Scientist: The target is ribosomal RNA large subunit methyltransferase E from an uncultured marine bacterium. Its sequence, possibly one domain of the protein, is: MKKIKGVHFIKGDINKLADRSQIYAKMNKADLVLSDIAPNISGIEDVDQANFVEILESILSICSDLLKINGVLVMKFFIGSSYDFSRGKLKQSFSKVATYKPDSSRRSSNEVFFVCNGYKD

The starting nanobody, numbered sequentially along its chain, is: QVKLEESGGGLVQAGRSLRLSCAASEHISNFAVMGWFRQAPGKERESVAVIAISSTYTSYADSVKGRFTISRDNAKKTLYLQMNSLKPEDTAVYYCAATTKSDPPKVSWGQGTQVTVSS

The predicted pose of the binder on its target:
Amino acid sequence: MKKIKGVHFIKGDINKLADRSQIYAKMNKADLVLSDIAPNISGIEDVDQANFVEILESILSICSDLLKINGVLVMKFFIGSSYDFSRGKLKQSFSKVATYKPDSSRRSSNEVFFVCNGYKD
Amino acid sequence: QVKLEESGGGLVQAGRSLRLSCAASEHISNFAVMGWFRQAPGKERESVAVIAISSTYTSYADSVKGRFTISRDNAKKTLYLQMNSLKPEDTAVYYCAATTKSDPPKVSWGQGTQVTVSS
């Protein structure tokens, strides 16, 4: 885990998030949580879209342990049929949710980042 | 091995309803996604409905929206598909599917149950 004052990074295998939950509960909360978790795909579009929602729920659960009130979440996500549902879910926990597509991303990529300000807990 | 067993198929008149059941060998909270798929003769298997297990997110094929409802009963380890206003084009073998939380996710399939809709 990269150590920067006031920042928690969530990296690596999404399937190991539950294994880390006891560790997260003991950590100090941060002003910023960065998640670079990218789910692998099954190749079945509707299944993959539903799985993106499962990953979002896991990251929100982690935020309750690791993110201060008014803190910021930045997380990787993907444009698709689950996008509007997921953005709405984030708006329940954050006062502002913005979507960025980095200039370096490829034109055909559905990869984006949610930038979520004002964590409500 | 995860085992999924479908039931509730059969022959039914158009306009009527059926409810399919899928019994899982383990608690459905162990899965990330469950869903129903179907395959008509000579066609590729297609998604009908999926549900994200930890949320209220569901997705339906356009051809079944408003007629079919996916649901689950955690205590019974069972996934359901309520199929209303059935049409002859709904005739297919219906499969239950569940994905593991592994990386990459593995998809487990049931044996299928036949649904035949007559006019």

Colleague: All the structures and outcomes we discuss are computed predictions, with nothing measured experimentally.

Scientist: The first swap is P105L, in the binder's CDR3. The proline rests against the target's loop residues Asn40, Ile41 and Ser42. What happens?

Colleague: The mutant ranks far lower than the starting design, which remains the incumbent. It has no reliable docked position, so its contacts are unknown. Leucine may be too bulky to sit this close to the loop.

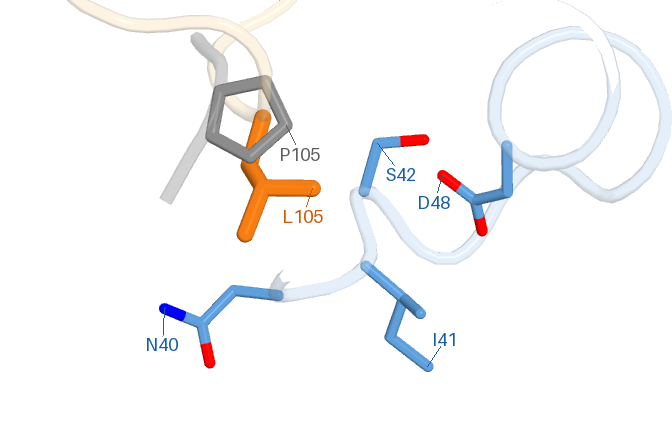
P105L is overlaid on the earlier pose near target Asn40, Ile41, Ser42 and Asp48, with the old side chain gray, the new one orange and target residues blue. Here and below, any dashes link polar atoms that lie close in one sampled model; the discussion ignores those that don't recur across predictions.

Scientist: What about V33M in CDR1? That valine meets Val47, Ala50 and Asn51 on a target helix.

Colleague: Predicted binding is far weaker, and the valine stays. The complex cannot be placed with confidence. I suspect a short, branched side chain fits against this helix, while methionine needs more room.

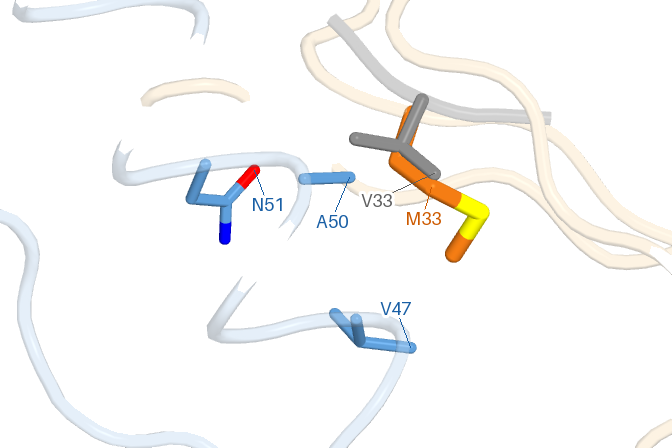
V33M is shown beside target Val47, Ala50 and Asn51.

Scientist: P105T replaces the proline beside the target's Asn40, Ile41 and Ser42 with threonine. How does it fare?

Colleague: It outperforms the starting design in silico and becomes the incumbent. Threonine keeps the Asn40 and Ile41 contacts. Binder Lys101 loses a backbone hydrogen bond to target Asn15, but binder Asp103 is no longer close to target Asp13. A compact residue without proline's ring may let CDR3 relax and separate those negative charges.

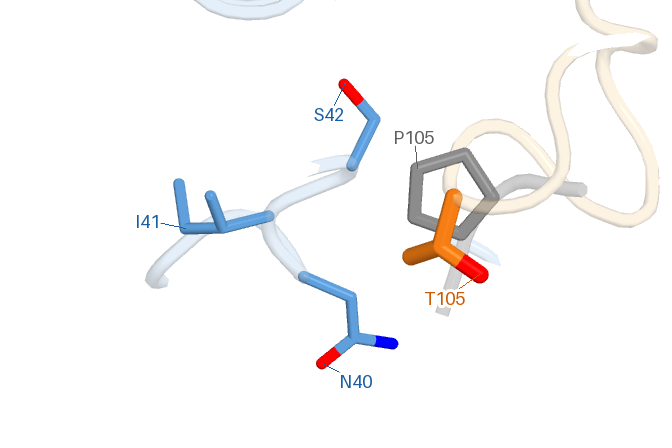
P105T is shown against target Asn40, Ile41 and Ser42.

Scientist: And S102R, where the CDR3 serine has a backbone hydrogen bond with target Asn15?

Colleague: It scores about level with the incumbent and isn't kept. Arginine makes the same bond, which probably depends little on the side chain.

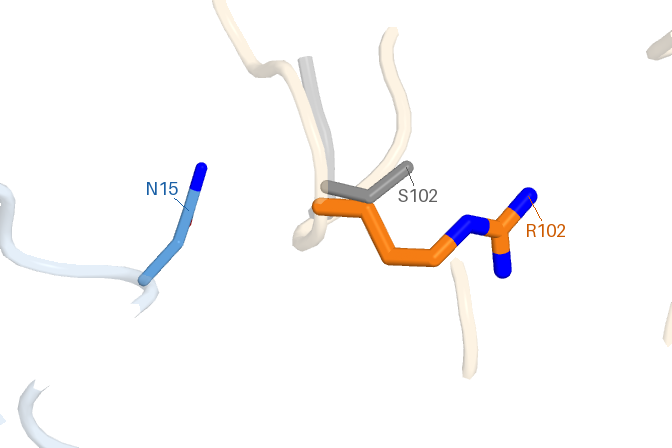
S102R is shown next to target Asn15.

Scientist: P104R changes a CDR3 proline that only grazes the target's Asn15, Ser42 and Asn51. What does that do?

Colleague: Predicted binding is stronger, so Arg104 joins Thr105 in the incumbent. The arginine lies against target Ile14 and Asn51 and hydrogen bonds to Asn15 and Asn51. It seems to fill underused space, with a long stem for packing and a tip that donates hydrogen bonds.

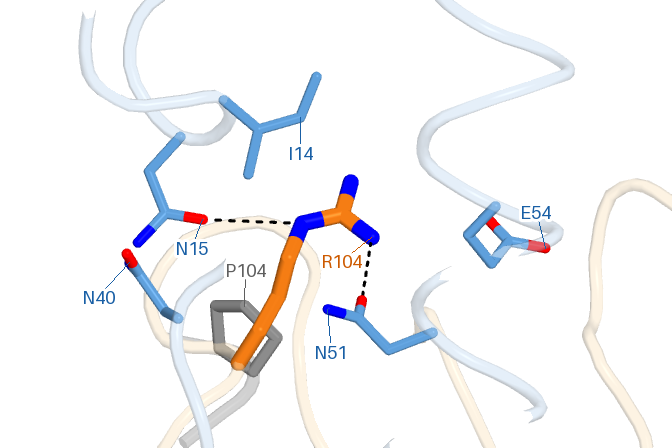
P104R is shown among target Ile14, Asn15, Asn40, Asn51 and Glu54.

Scientist: With that in place, how does S102R do? The serine still has its backbone bond to target Asn15.

Colleague: The ranking is essentially unchanged, and serine stays. The bond persists, and the longer side chain finds no additional partner.

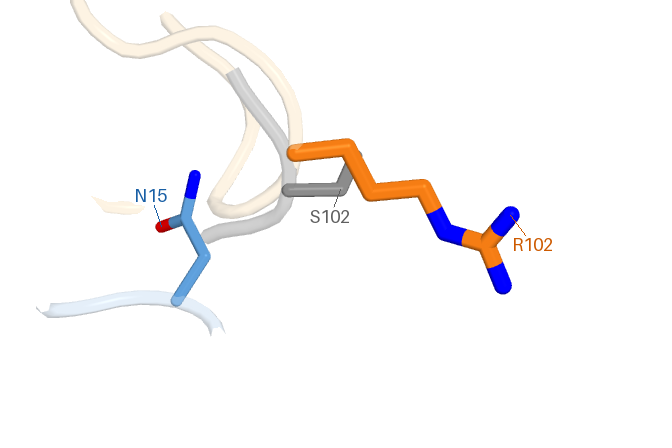
S102R is drawn with target Asn15.

Scientist: I28L is in CDR1, where the isoleucine has no consistent contact with the target. Does it matter?

Colleague: This mutant roughly ties with the incumbent and is set aside. Leucine makes no lasting contact either, so the target probably has little way to distinguish these similar residues.

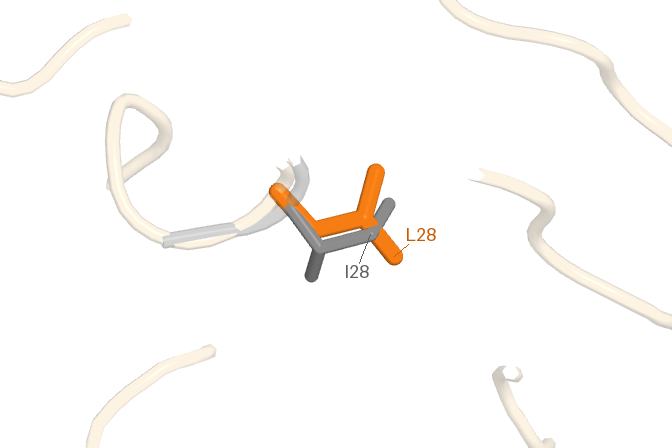
I28L is shown with no target residue near enough to draw.

Scientist: Now take A52V/T56S/K101R/R104P. In CDR2, Ala52 meets target Ala50, Val53 and Glu54, and Thr56 brushes target Phe85. In CDR3, Lys101 skims target Asn15 and Glu54, while Arg104 engages target Ile14, Asn15 and Asn51.

Colleague: The combination scores far below the incumbent, and none of it is kept. No dependable binding arrangement emerges. Losing the arginine probably hurts, and valine might crowd the helix, but the swaps come together, so we cannot assign the blame.

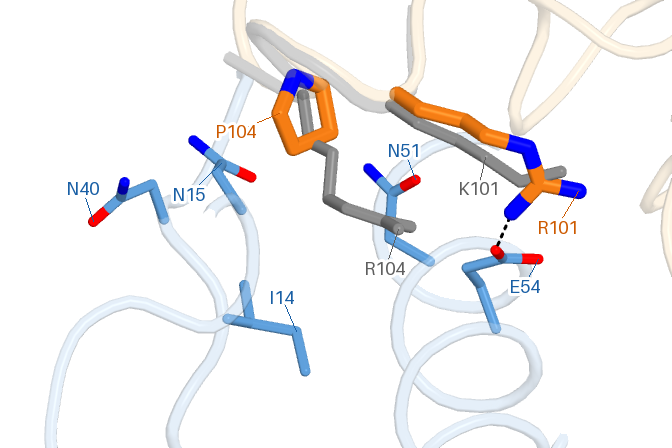
R104P and K101R are shown with target Ile14, Asn15, Asn40, Asn51 and Glu54.

Scientist: What about Y57Q? This CDR2 tyrosine lies across the target's Ala50, Val53, Ser82 and Phe85.

Colleague: It underperforms in silico by a wide margin, so tyrosine stays. Glutamine retains only Phe85. Binder Ser55 gains a backbone hydrogen bond to target Glu54, while binder Ala32 loses contact with that glutamate. A broad aromatic ring probably covers this mostly nonpolar patch in a way an amide cannot.

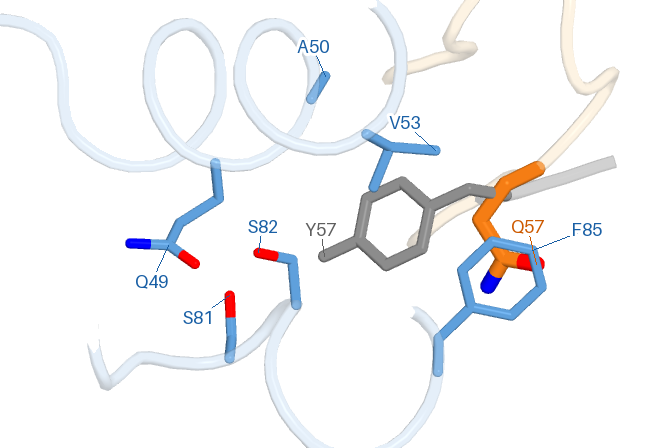
Y57Q is shown near target Ala50, Val53, Ser82 and Phe85.

Scientist: And Y57N, replacing the same ring on the same patch with a shorter amide?

Colleague: Predicted binding is much weaker, leaving the incumbent in place. Asparagine also reaches only target Phe85. Both amides give up target Ala50, Val53 and Ser82, which suggests that spanning these helical surfaces is what matters.

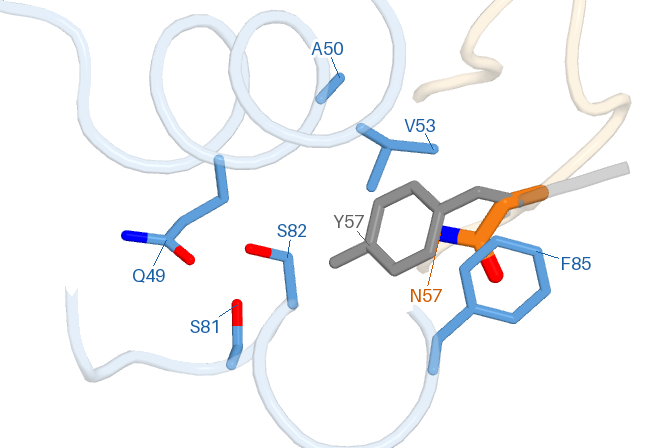
Y57N is drawn with target Ala50, Val53, Ser82 and Phe85.

Scientist: R104Y replaces the arginine that touches target Ile14 and hydrogen bonds to Asn15 and Asn51. How does it compare?

Colleague: It ranks lower, and arginine is retained. Tyrosine contacts target Ile14, Asn51 and Ile55, with backbone hydrogen bonds to Asn15 and Asn51, and binder Thr99 gains a hydrogen bond to target Asn51. Those contacts don't readily explain the drop, though arginine's flexible, charged tip may suit the polar surroundings better.

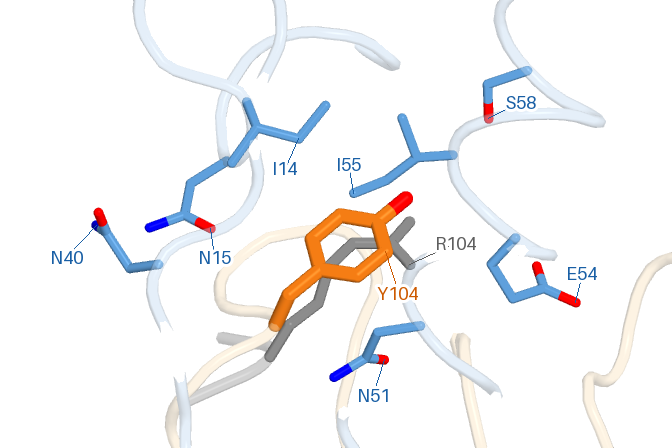
R104Y is shown among target Ile14, Asn15, Asn51, Glu54 and Ile55.

Scientist: Next is V107H, at a CDR3 valine that sits against Ile44 in a target loop.

Colleague: That scores below the incumbent and is dropped. Histidine touches target Ile44 and Val47, and binder Lys101 gains a salt bridge to target Glu54. However, binder Ala32, Phe37 and Thr105 lose contact with target Glu54, Val47 and Ile41, respectively. The larger, more polar ring may unsettle the surrounding fit.

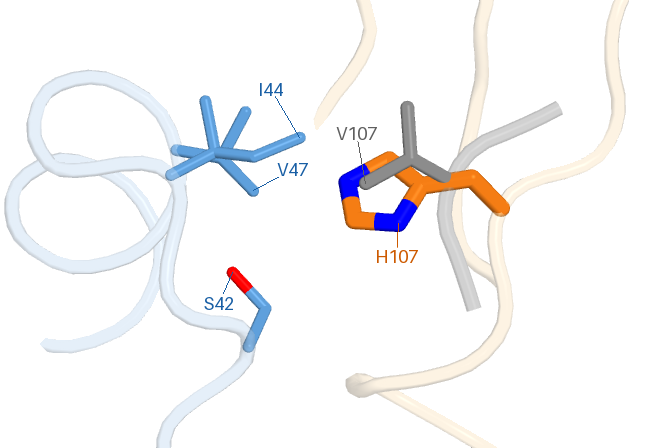
V107H is shown beside target Ser42, Ile44 and Val47.

Scientist: What if the valine against target Ile44 becomes asparagine, in V107N?

Colleague: Predicted binding is weaker, so valine remains. Asparagine makes only glancing contact with target Ser42, Ile44 and Val47, and binder Thr105 loses target Ile41. Together with histidine, this suggests that Ile44 prefers a compact, nonpolar partner.

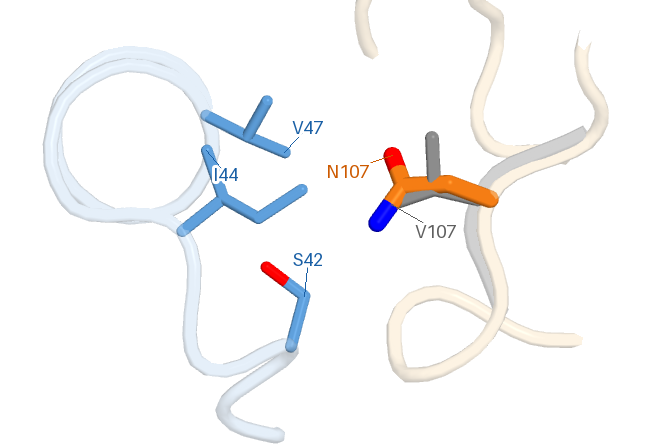
V107N is drawn with target Ser42, Ile44 and Val47.

Scientist: Consider I28L/S54G/S102R/T105A. Binder Ile28 has no stable contact, and Ser54 in CDR2 has backbone and side-chain hydrogen bonds to target Glu54. In CDR3, Ser102 has its backbone bond to target Asn15, and Thr105 meets target Asn40 and Ile41.

Colleague: This mutant ranks higher, and all four swaps enter the incumbent. Binder Leu28 still lacks a partner, Arg102 keeps the backbone bond, and Ala105 retains target Asn40. Binder Gly54 only grazes target Glu57, and both it and binder Ile53 lack the former bonds to target Glu54. That glutamate instead forms salt bridges with binder Lys101 and Arg104, and Arg104 also reaches target Ile55.

Trading neutral hydrogen bonds for charge pairs may explain the gain. I28L and S102R make little difference separately, which points toward S54G or T105A, but neither is tested alone.

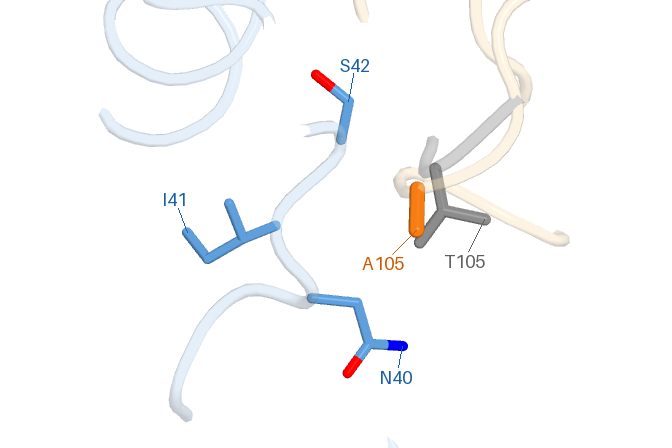
T105A is shown against target Asn40, Ile41 and Ser42.

Scientist: D103N removes the charge from a CDR3 aspartate that lightly touches target Asn15. What follows?

Colleague: Predicted binding is about the same, and aspartate stays. Asparagine touches Asn15 just as lightly. Binder Arg102 gains a salt bridge to target Asp19, so a new charge pair doesn't guarantee a higher ranking.

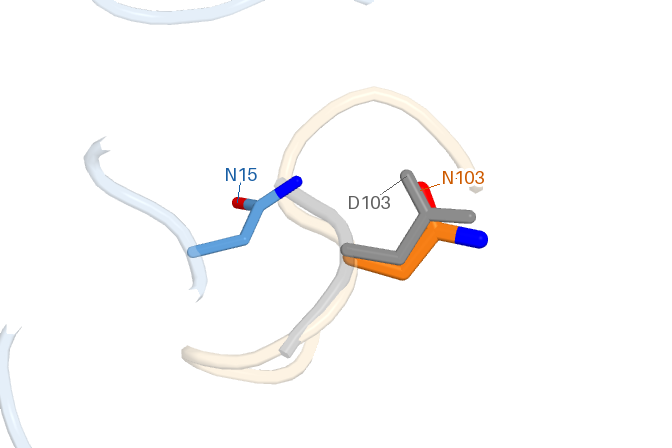
D103N is shown next to target Asn15.

Scientist: How about V50D/A52Y/T56F/D103L? In CDR2, Val50 contacts target Asp46, and Ala52 contacts target Ala50 and Val53. Binder Thr56 and Asp103 just brush target Phe85 and Asn15, respectively.

Colleague: It ranks far lower, and the incumbent stands. The predicted placement is too uncertain to read contacts from. The new aspartate could repel target Asp46, and tyrosine could clash with the helix where alanine fits, though no single swap is isolated.

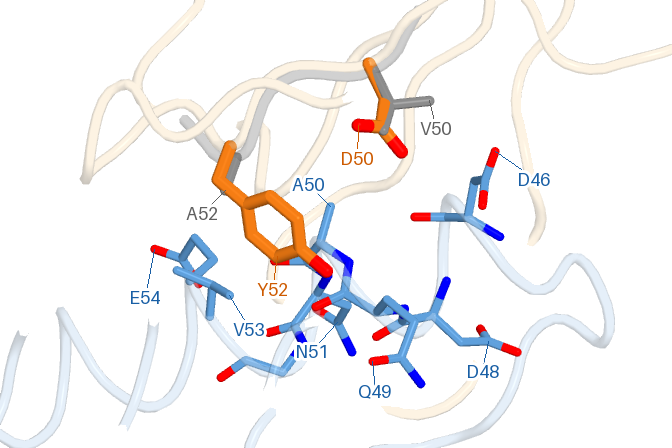
A52Y and V50D are overlaid on the earlier pose near target Asp46, Gln49, Ala50, Val53 and Glu54.

Scientist: And R104N? The binder's arginine now lies against target Ile14 and Ile55, hydrogen bonds with Asn15 and Asn51, and pairs with Glu54.

Colleague: The mutant underperforms in silico and isn't kept. Asparagine holds only target Asn51, through packing and a backbone hydrogen bond. Binder Ile53 and Gly54 gain backbone bonds to target Glu54, but these apparently cannot make up for arginine's reach and charge.

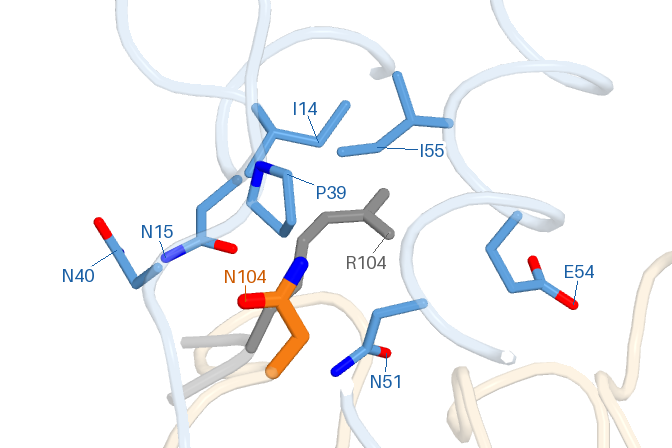
R104N is shown among target Ile14, Asn15, Asn51, Glu54 and Ile55.

Scientist: Which design is best overall?

Colleague: The one carrying I28L/S54G/S102R/P104R/P105A, which scores far above the start and has a confidently predicted interface. Its sequence is: QVKLEESGGGLVQAGRSLRLSCAASEHLSNFAVMGWFRQAPGKERESVAVIAIGSTYTSYADSVKGRFTISRDNAKKTLYLQMNSLKPEDTAVYYCAATTKRDRAKVSWGQGTQVTVSS

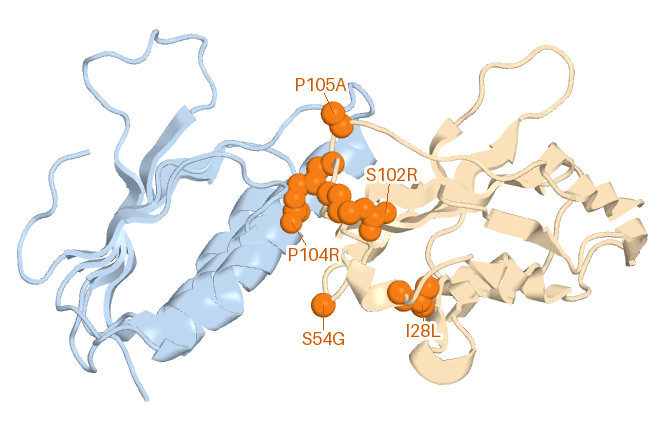
The whole final complex shows the target in pale blue and the binder in pale orange, with side chains that differ from the start as orange spheres.

Scientist: So what does this target want from a binder?

Colleague: The predictions favor a long, positive hydrogen bond donor at binder position 104, where arginine spans target Ile14, Asn15, Asn51, Glu54 and Ile55, with binder Lys101 also pairing with the glutamate. They favor an aromatic ring at binder position 57, covering target Ala50, Val53, Ser82 and Phe85, and a compact nonpolar residue at binder position 107, which joins framework Phe37 and Trp109 around target Ile44.

Small residues seem to suit the close approaches: valine at binder position 33, and threonine or alanine at 105. Binder Ala52 and Gly54 fit that pattern, although their evidence comes only from combined swaps. Binder Ser47 and Val50 meet target Asp46, where adding negative charge looks risky. The swaps tried at binder positions 28, 102 and 103 make little difference alone.

The predictions argue against longer side chains at binder positions 33 and 105, amides at 57, polar residues at 107, and giving up the arginine at 104.